# A nanobody at the strands and loops of a CENP-V/GFA domain

A lysine, long and greasy in the stem but charged at the tip, stood beside a hydrophobic patch on the target, a CENP-V/GFA domain-containing protein from Coleophoma.

Target sequence: MASVNGACNCGAVQISIPEADFPKESLLCHCLNCKASGSALASLNLVIPASSVKMEKGQPKKYLETEGASGKPLDRWFCGDCGSPCFSISSAMPEISFVKSGLFMKEFKKTGRTMPAPAKEGWWRNHEEWEKSVGRNVVE

Starting nanobody: EVQLVESGGGLVQAGGSLRLSCVASGITISGNLLAWYRQPPGNERDWVATILGSKTAYADSVKGRFTVSRDNAKNTLYLQMNSLEPEDTATYYCWDFWVDIWGQGTLVTVSS

Modelled complex:
């Protein structure tokens, strides 16, 4: 059974996702906490059943976020060695893992695989005026 | 125009069964993240069940009694509800994560 492998920047945290559960589309989240945790304009998330994310190496560290825009607690998992965001699990949707696409970008660039394009952008109201949306469903 | 339309609700006695349908138009539901929610009278909307690809998940209160499924040919999401209890009385809504839309709801009343 083929799997898609991802790793944090330093390689200490590695995960795999069965190819059958790897999504064809992605989610951009423009909430301020995603911007802060990733030091980025948005987080690009792969929306995956939590049961399909297999830890292959290492153990990420957890930050419990209780003051987010949704008002529901969120576990942000990241590599304790290099700081790479790995995935987030909301208490409102515990069956879903929001896996950070950055874990796959180095490997995908090496193999010529295209990252799933955004189908949805959430919290668009937080964008900078010089940004343009790319998703087909843009939610303020 | 993208629409979700729920149907199949009604009055049923405790211990009975109902199957709800959610017909989608303007989008294809295959492979989507879809969910059922319910709103009991006078209460907030509660999560019931989710389907994403081949994986399903259920709220503890309905696990073992409710089954979510999808018929891609009919572009329809289903919720099979068995062993119904009066506490299952609610308006049931389907929701599509990617387009972030809800249906109008279908009322289920479970009498004792």
């Amino acid at each position: 059974m083929a799997s898609v492998n991802g790793a944090c920047n330093c390689g200490a945290v590695q995960i795999s996702i069965p190819e059958a559960d790897f999504p064809k589309e992605s989610l951009l989240c423009h909430c301020l906490n995603c911007k802060a945790s990733g030091s980025a304009l948005a987080s690009l998330n792969l929306v995956i059943p939590a049961s399909s994310v297999k830890m292959e190496k290492g153990q990420p560290k957890k930050y419990l976020e209780t003051e987010g825009a949704s008002g529901k607690p969120l576990d942000r998992w990241f590599c304790g060695d290099c700081g790479s965001p790995c995935f987030s699990i909301s208490s409102a949707m515990p069956e879903i893992s929001f896996v950070k696409s950055g874990l796959f970008m180095k490997e995908f660039k090496k193999t010529g695989r295209t990252m799933p394009a955004p189908a949805k952008e959430g919290w668009w109201r937080n964008h900078e005026e010089w940004e343009k949306s790319v998703g087909r469903n843009v939610v303020e | 125009e993208v629409q979700l339309v729920e149907s199949g609700g009604g009055l049923v006695q405790a211990g009975g069964s109902l199957r709800l349908s959610c017909v989608a138009s303007g989008i294809t539901i295959s492979g989507n993240l879809l969910a059922w929610y319910r709103q009991p009278p006078g209460n907030e909307r509660d999560w019931v069940a989710t389907i994403l690809g081949s994986k399903t998940a259920y709220a503890d209160s309905v696990k073992g009694r409710f089954t979510v499924s999808r018929d891609n040919a009919k572009n329809t999401l289903y919720l099979q509800m068995n062993s119904l209890e009066p506490e299952d009385t609610a308006t049931y809504y389907c929701w599509d994560f990617w387009v972030d839309i809800w249906g109008q709801g279908t009322l289920v009343t479970v009498s004792s």

All structures and outcomes here were computed, and none was confirmed by experiment. Numbering runs sequentially along each chain and follows no antibody scheme.

That lysine, target K120, initially formed a backbone hydrogen bond with F97 in the binder's CDR3. Next door, binder W98 lay against target S26, L27, V47, A119 and K120. In CDR1, L33 met target M93 and I96, while CDR2 reached from target D21 to E95.

## CDR2 and the rim of the site

The first variant combined T50→R and L52→I in CDR2, and for predicted binding the pair was essentially inconsequential. Binder T50 had hydrogen-bonded to target E95. Arginine made a salt bridge there and also reached target M93 and the A92 backbone, but binder W47 lost its contact with E95. Isoleucine kept leucine's partners, target V47, I48 and P49. Gains and losses may have cancelled, and the starting design remained the running best.

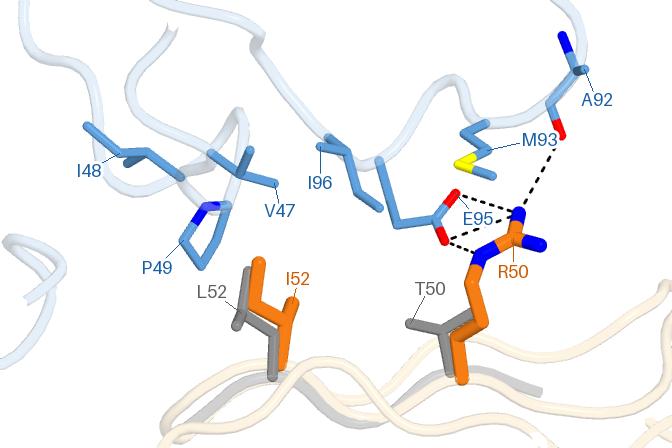
T50→R and L52→I are shown near target V47, P49, M93 and E95, with old side chains gray, new ones orange and target residues blue. Each close-up shows one of several predicted models, with close polar atoms joined by dashes; the text goes by what most predictions agree on, which may be fewer bonds.

With D100→L in CDR3, predicted engagement of the target waned sharply. The aspartate had only grazed target K120, N137 and V139, yet the variant could not be placed reliably. Such faint contacts did not explain the loss, although a negative charge near the lysine may have helped.

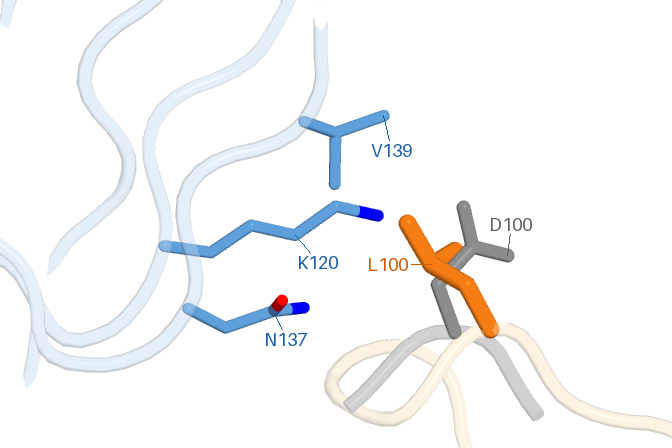
D100→L is laid onto the earlier pose beside target K120, N137 and V139.

Set against the running best, the L52→I and G53→T variant was predicted to bind tighter. Binder G53 had lacked a steady partner, whereas threonine rested against target D21 and hydrogen-bonded to it. Binder I52 kept target V47 and P49 while trading I48 for I96. The new hydrogen bond was a plausible cause, but neither substitution was tested alone. Both were carried forward.

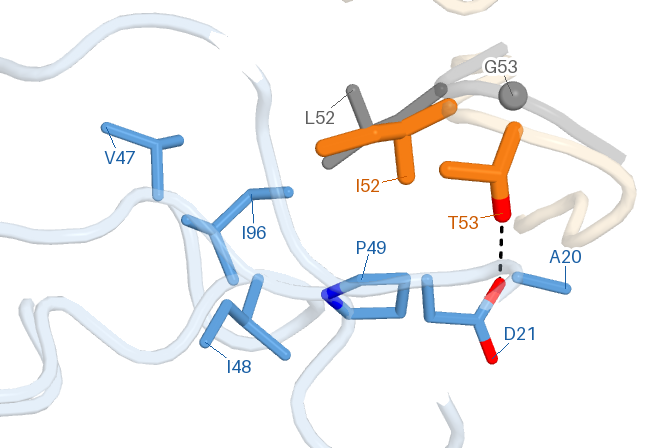
L52→I and G53→T are shown with target D21, V47, P49 and I96.

For modelled binding, the combination of T28→P, I52→L, T53→G and S54→G was harmful. Binder position 53 lost its hold on target D21, and position 52 exchanged target V47 and I96 for I48. Binder positions 28 and 54 had no steady contacts before or after. Undoing the previous pair probably mattered, though proline and glycine could also have altered the loops.

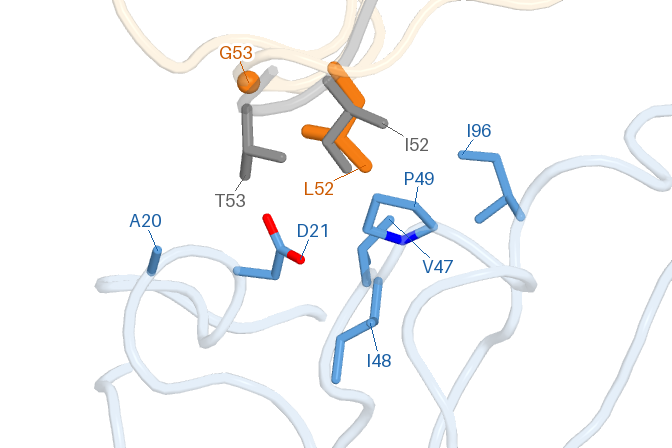
I52→L and T53→G appear beside target D21, V47, I48 and P49.

## CDR3 and the strands around target V47

Predicted engagement by the F97→G variant fell steeply. Binder F97 had pressed against target L27 and V47 while keeping its backbone bond to K120. With glycine, no dependable pose emerged, suggesting that this version of the binder relied on the ring to seat CDR3.

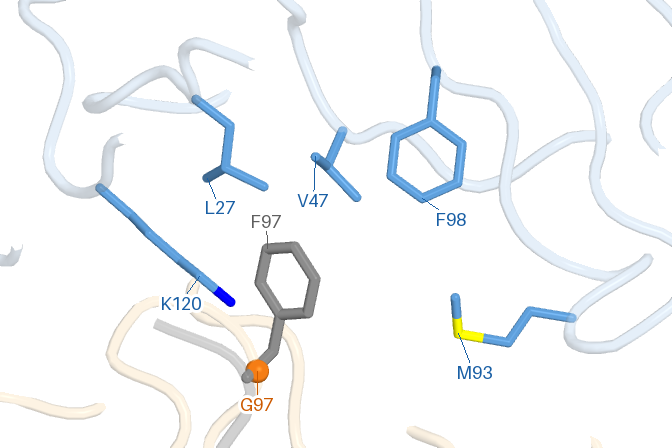
F97→G is shown among target L27, V47, M93, F98 and K120.

A variant carrying L33→K, K55→V, F97→S and D100→K was expected to bind far more weakly than the running best. Its placement was uncertain. It removed the leucine that met target M93 and I96, the lysine paired with target D21, and the ring on target L27 and V47. It also put a positive charge near target K120. Any of these could have contributed.

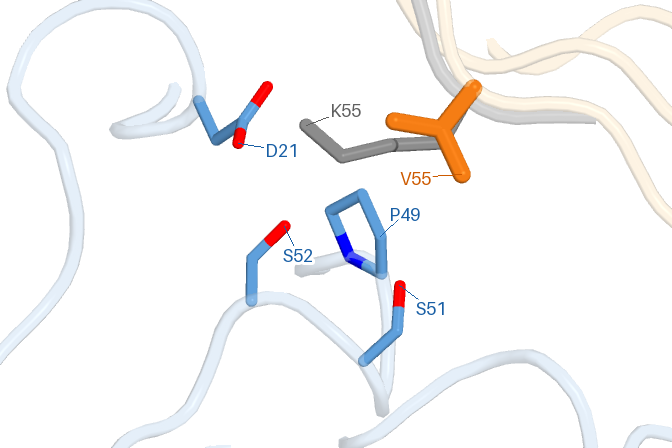
K55→V is laid onto the earlier pose near target D21, P49, S51 and S52.

The substitution F97→L was harmful to predicted binding. Leucine retained target V47 and the backbone bond to K120, but no longer reached L27. Binder L33 also lost target M93, and binder W98 lost target K120. New polar links, from binder K55 to target S52 and from binder D100 to target K120, apparently did not repay the lost packing.

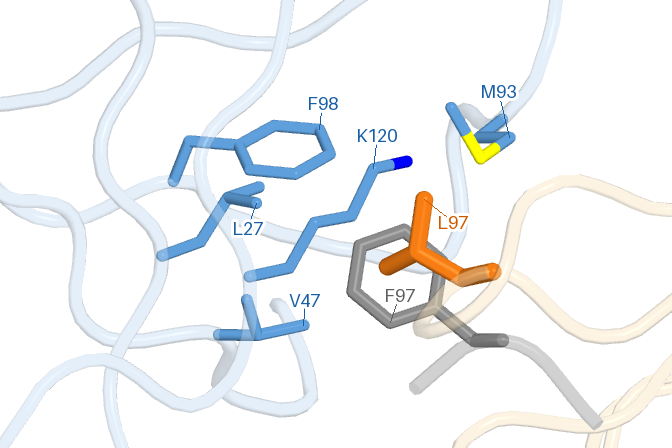
F97→L appears with target L27, V47, M93, F98 and K120.

## The periphery of the binding loops

With T28→D, N32→R, A57→T and V99→S together, computed engagement intensified. Locally, little changed: binder D28 had no steady partner, R32 newly brushed target E25, T57 lay against target E95 as alanine had, and S99 kept valine's backbone bond to target N137. Elsewhere, binder F97 gained target M93, and binder D100 formed a salt bridge with target K120. The benefit may have been indirect, and no single substitution could be credited. All four entered the running best.

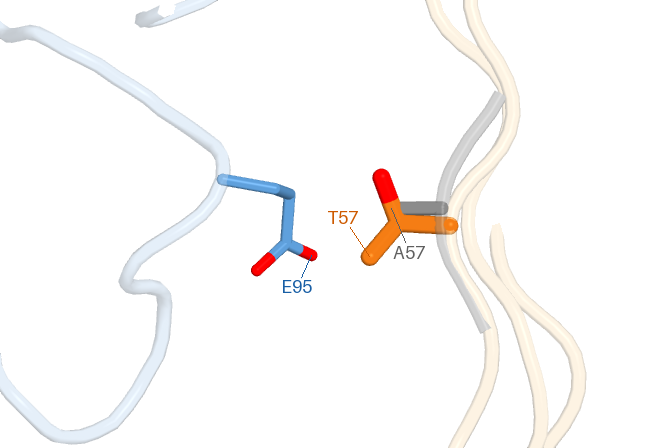
A57→T is shown next to target E95.

The S54→G variant and the running best were predicted to bind about equally. Neither residue at this CDR2 position made steady contact with the target, which probably explained the indifference. Serine stayed.

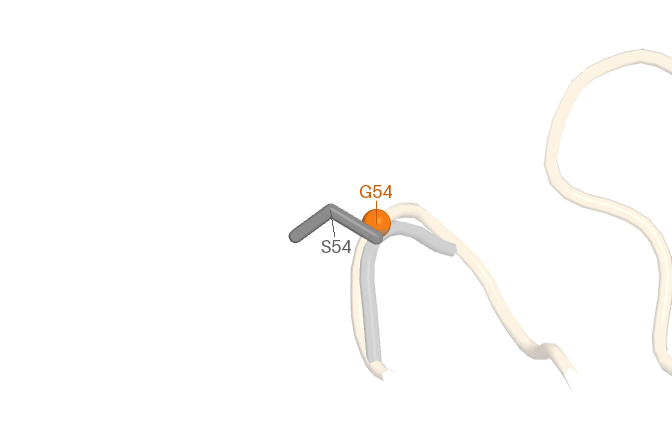
S54→G is shown with no target residue close enough to be drawn.

## CDR3 and CDR1 between target E25 and K120

For predicted binding, W98→I was detrimental. The binder's tryptophan had spanned target S26, L27, V47, A119 and K120, with a backbone bond to N137, whereas isoleucine reached only A119. Binder F97 and D100 also lost their polar links to target K120. Although binder R32 gained a salt bridge to target E25 and binder T53 met target P49, the smaller side chain seemed unable to replace the broad indole.

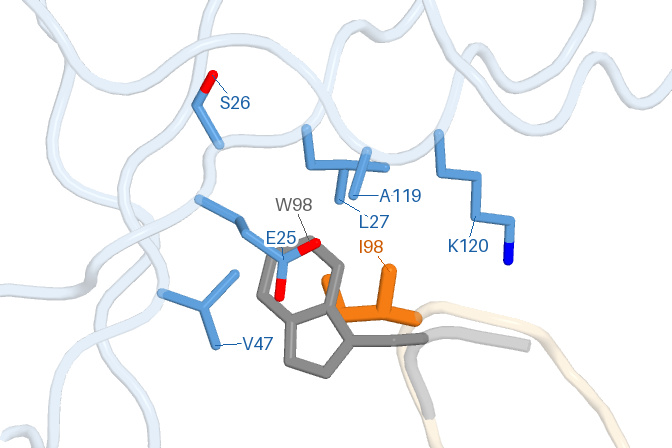
W98→I is shown against target S26, L27, V47, A119 and K120.

When F97→G was tried on the current running best, modelled engagement intensified. The phenylalanine had contacted target V47, M93 and F98 and bonded to K120 through the backbone. Glycine merely skimmed target L27 and V47, and the pose shifted. Binder R32 formed a salt bridge with target E25, binder L33 moved from target M93 and I96 to V47 and P49, and binder T50 lost its hydrogen bond to target E95.

The same substitution had been very damaging before binder positions 28, 32, 57 and 99 changed. Those changes presumably made another pose accessible, perhaps through the arginine. G97 was carried forward.

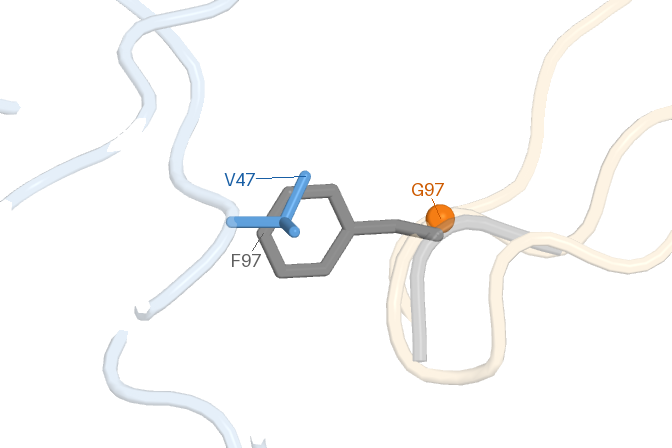
F97→G is shown near target V47, with the earlier binder laid onto the variant's pose.

Compared with this running best, the L33→I and G97→A variant was predicted to bind far more weakly. Binder L33 had rested on target V47 and P49, with G97 close to target L27 and V47, but the variant had no trustworthy placement. Isoleucine's branching may have fitted poorly, or the shifted loop may have needed glycine's backbone freedom. The two effects could not be separated.

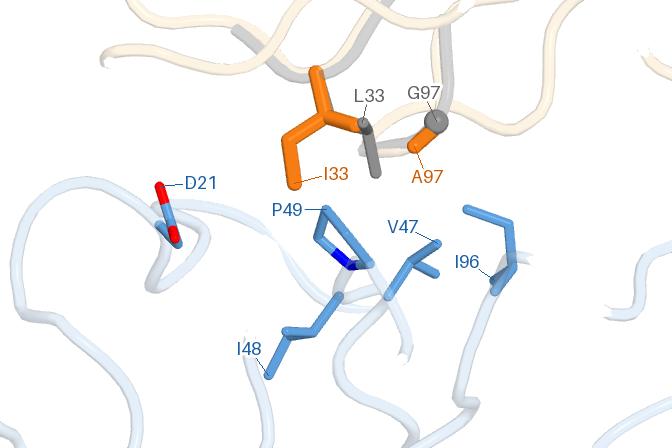
L33→I and G97→A are laid onto the earlier pose near target V47, P49 and I96.

In CDR3, S99→M with D100→Y was beneficial for computed binding. Binder S99 had made only glancing contacts, whereas methionine settled against target E25, A119 and R136. Tyrosine gave up aspartate's salt bridge but stayed against target L27 and K120, added M93 and F98, and made a backbone bond to K120. It thus appeared to take over much of the former role of binder F97. Binder W98 gained target F22 and a hydrogen bond to the V47 backbone, binder W47 bonded to target E95, and binder D96 no longer sat near the like charge of target E25. Both substitutions were kept, with the credit unresolved between them.

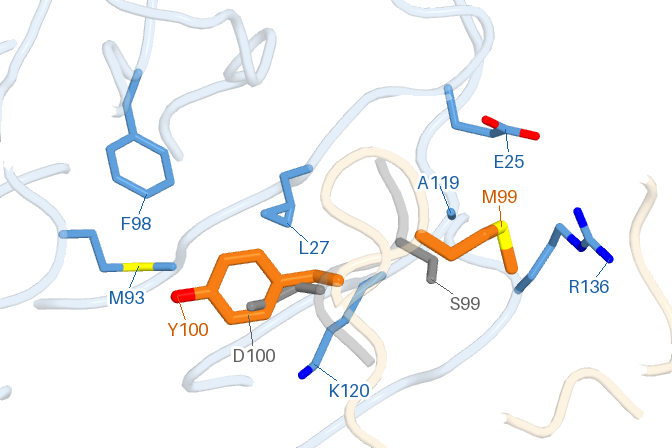
S99→M and D100→Y are shown with target E25, L27, M93, F98, K120 and R136.

Predicted engagement by the L33→Y and I52→L variant persisted almost unchanged. Binder Y33 kept target V47 and P49 and swapped I96 for I48, while position 52 still met target D21 and P49. Other contacts seemed to balance: binder Y37, W98 and Y100 gained packing, but binder W47 lost its bond to target E95 and binder W95 left target M93. Neither substitution was adopted.

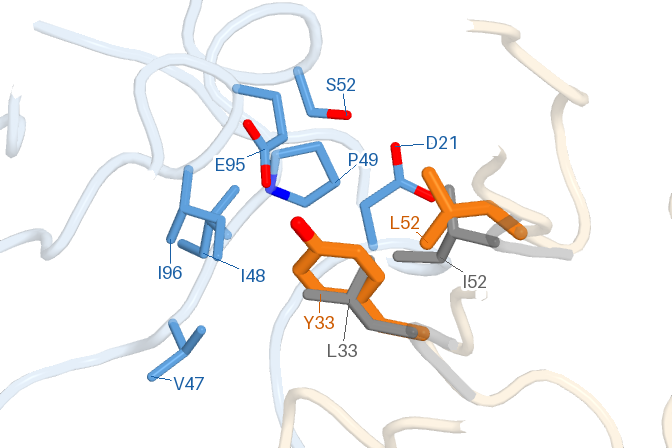
L33→Y and I52→L appear beside target D21, V47, I48, P49 and I96.

The L33→Y and Y100→S variant was expected to bind much more weakly than the running best. It could not be positioned with confidence. Serine was presumably too small to cover target L27, M93, F98 and K120 as tyrosine had. Since binder Y33 had just been tolerated, albeit alongside L52, the loss of Y100 was the likelier cause.

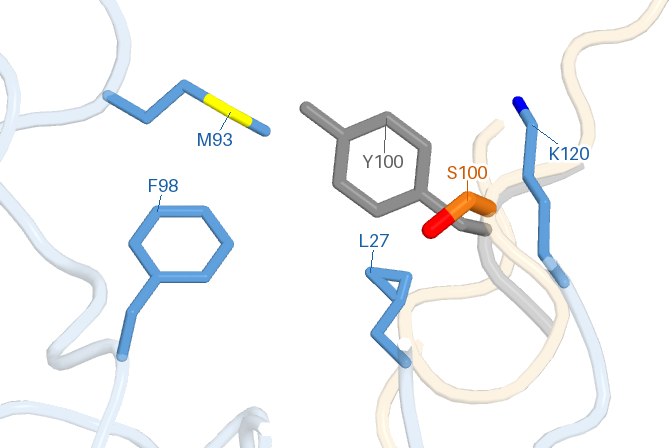
Y100→S is laid onto the earlier pose among target L27, M93, F98 and K120.

## The whole interface

The overall best was the variant that introduced M99 and Y100, and it was predicted to bind far better than the starting nanobody. It carried T28→D, N32→R, L52→I, G53→T, A57→T, F97→G, V99→M and D100→Y.

Final nanobody: EVQLVESGGGLVQAGGSLRLSCVASGIDISGRLLAWYRQPPGNERDWVATIITSKTTYADSVKGRFTVSRDNAKNTLYLQMNSLEPEDTATYYCWDGWMYIWGQGTLVTVSS

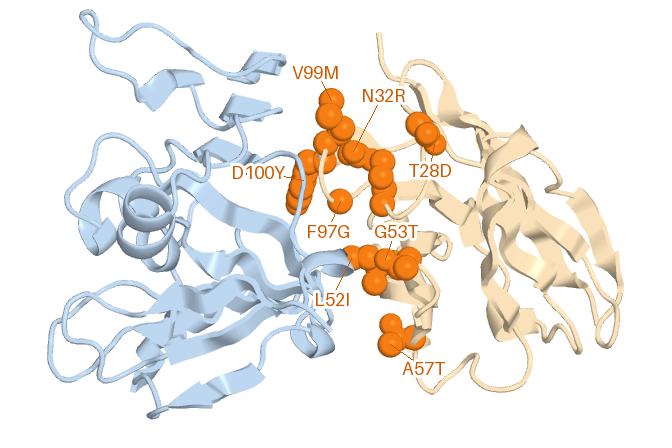
The final complex is shown with the target pale blue, the binder pale orange and side chains that differ from the start as orange spheres.

The predictions favored large, mostly aromatic CDR3 side chains. Binder Y100 covered target L27, M93, F98 and K120, binder W95 covered target V47, M93 and I96, and binder W98 lay along target F22 to K24, with the long M99 reaching target A119 and R136. Hydrophobic side chains at binder positions 33 and 52 suited the surface around target P49. Polar partners completed the site: binder R32 with target E25, binder E44 with target K72, binder K55 with target S52, and binder Y37 and W47 with target E95.

The predictions disfavored isoleucine at binder position 98, leucine and probably serine at 100, and I33 combined with A97. They favored glycine at binder position 97 only after the surrounding loops had changed, so removing that ring without such support was a move to avoid.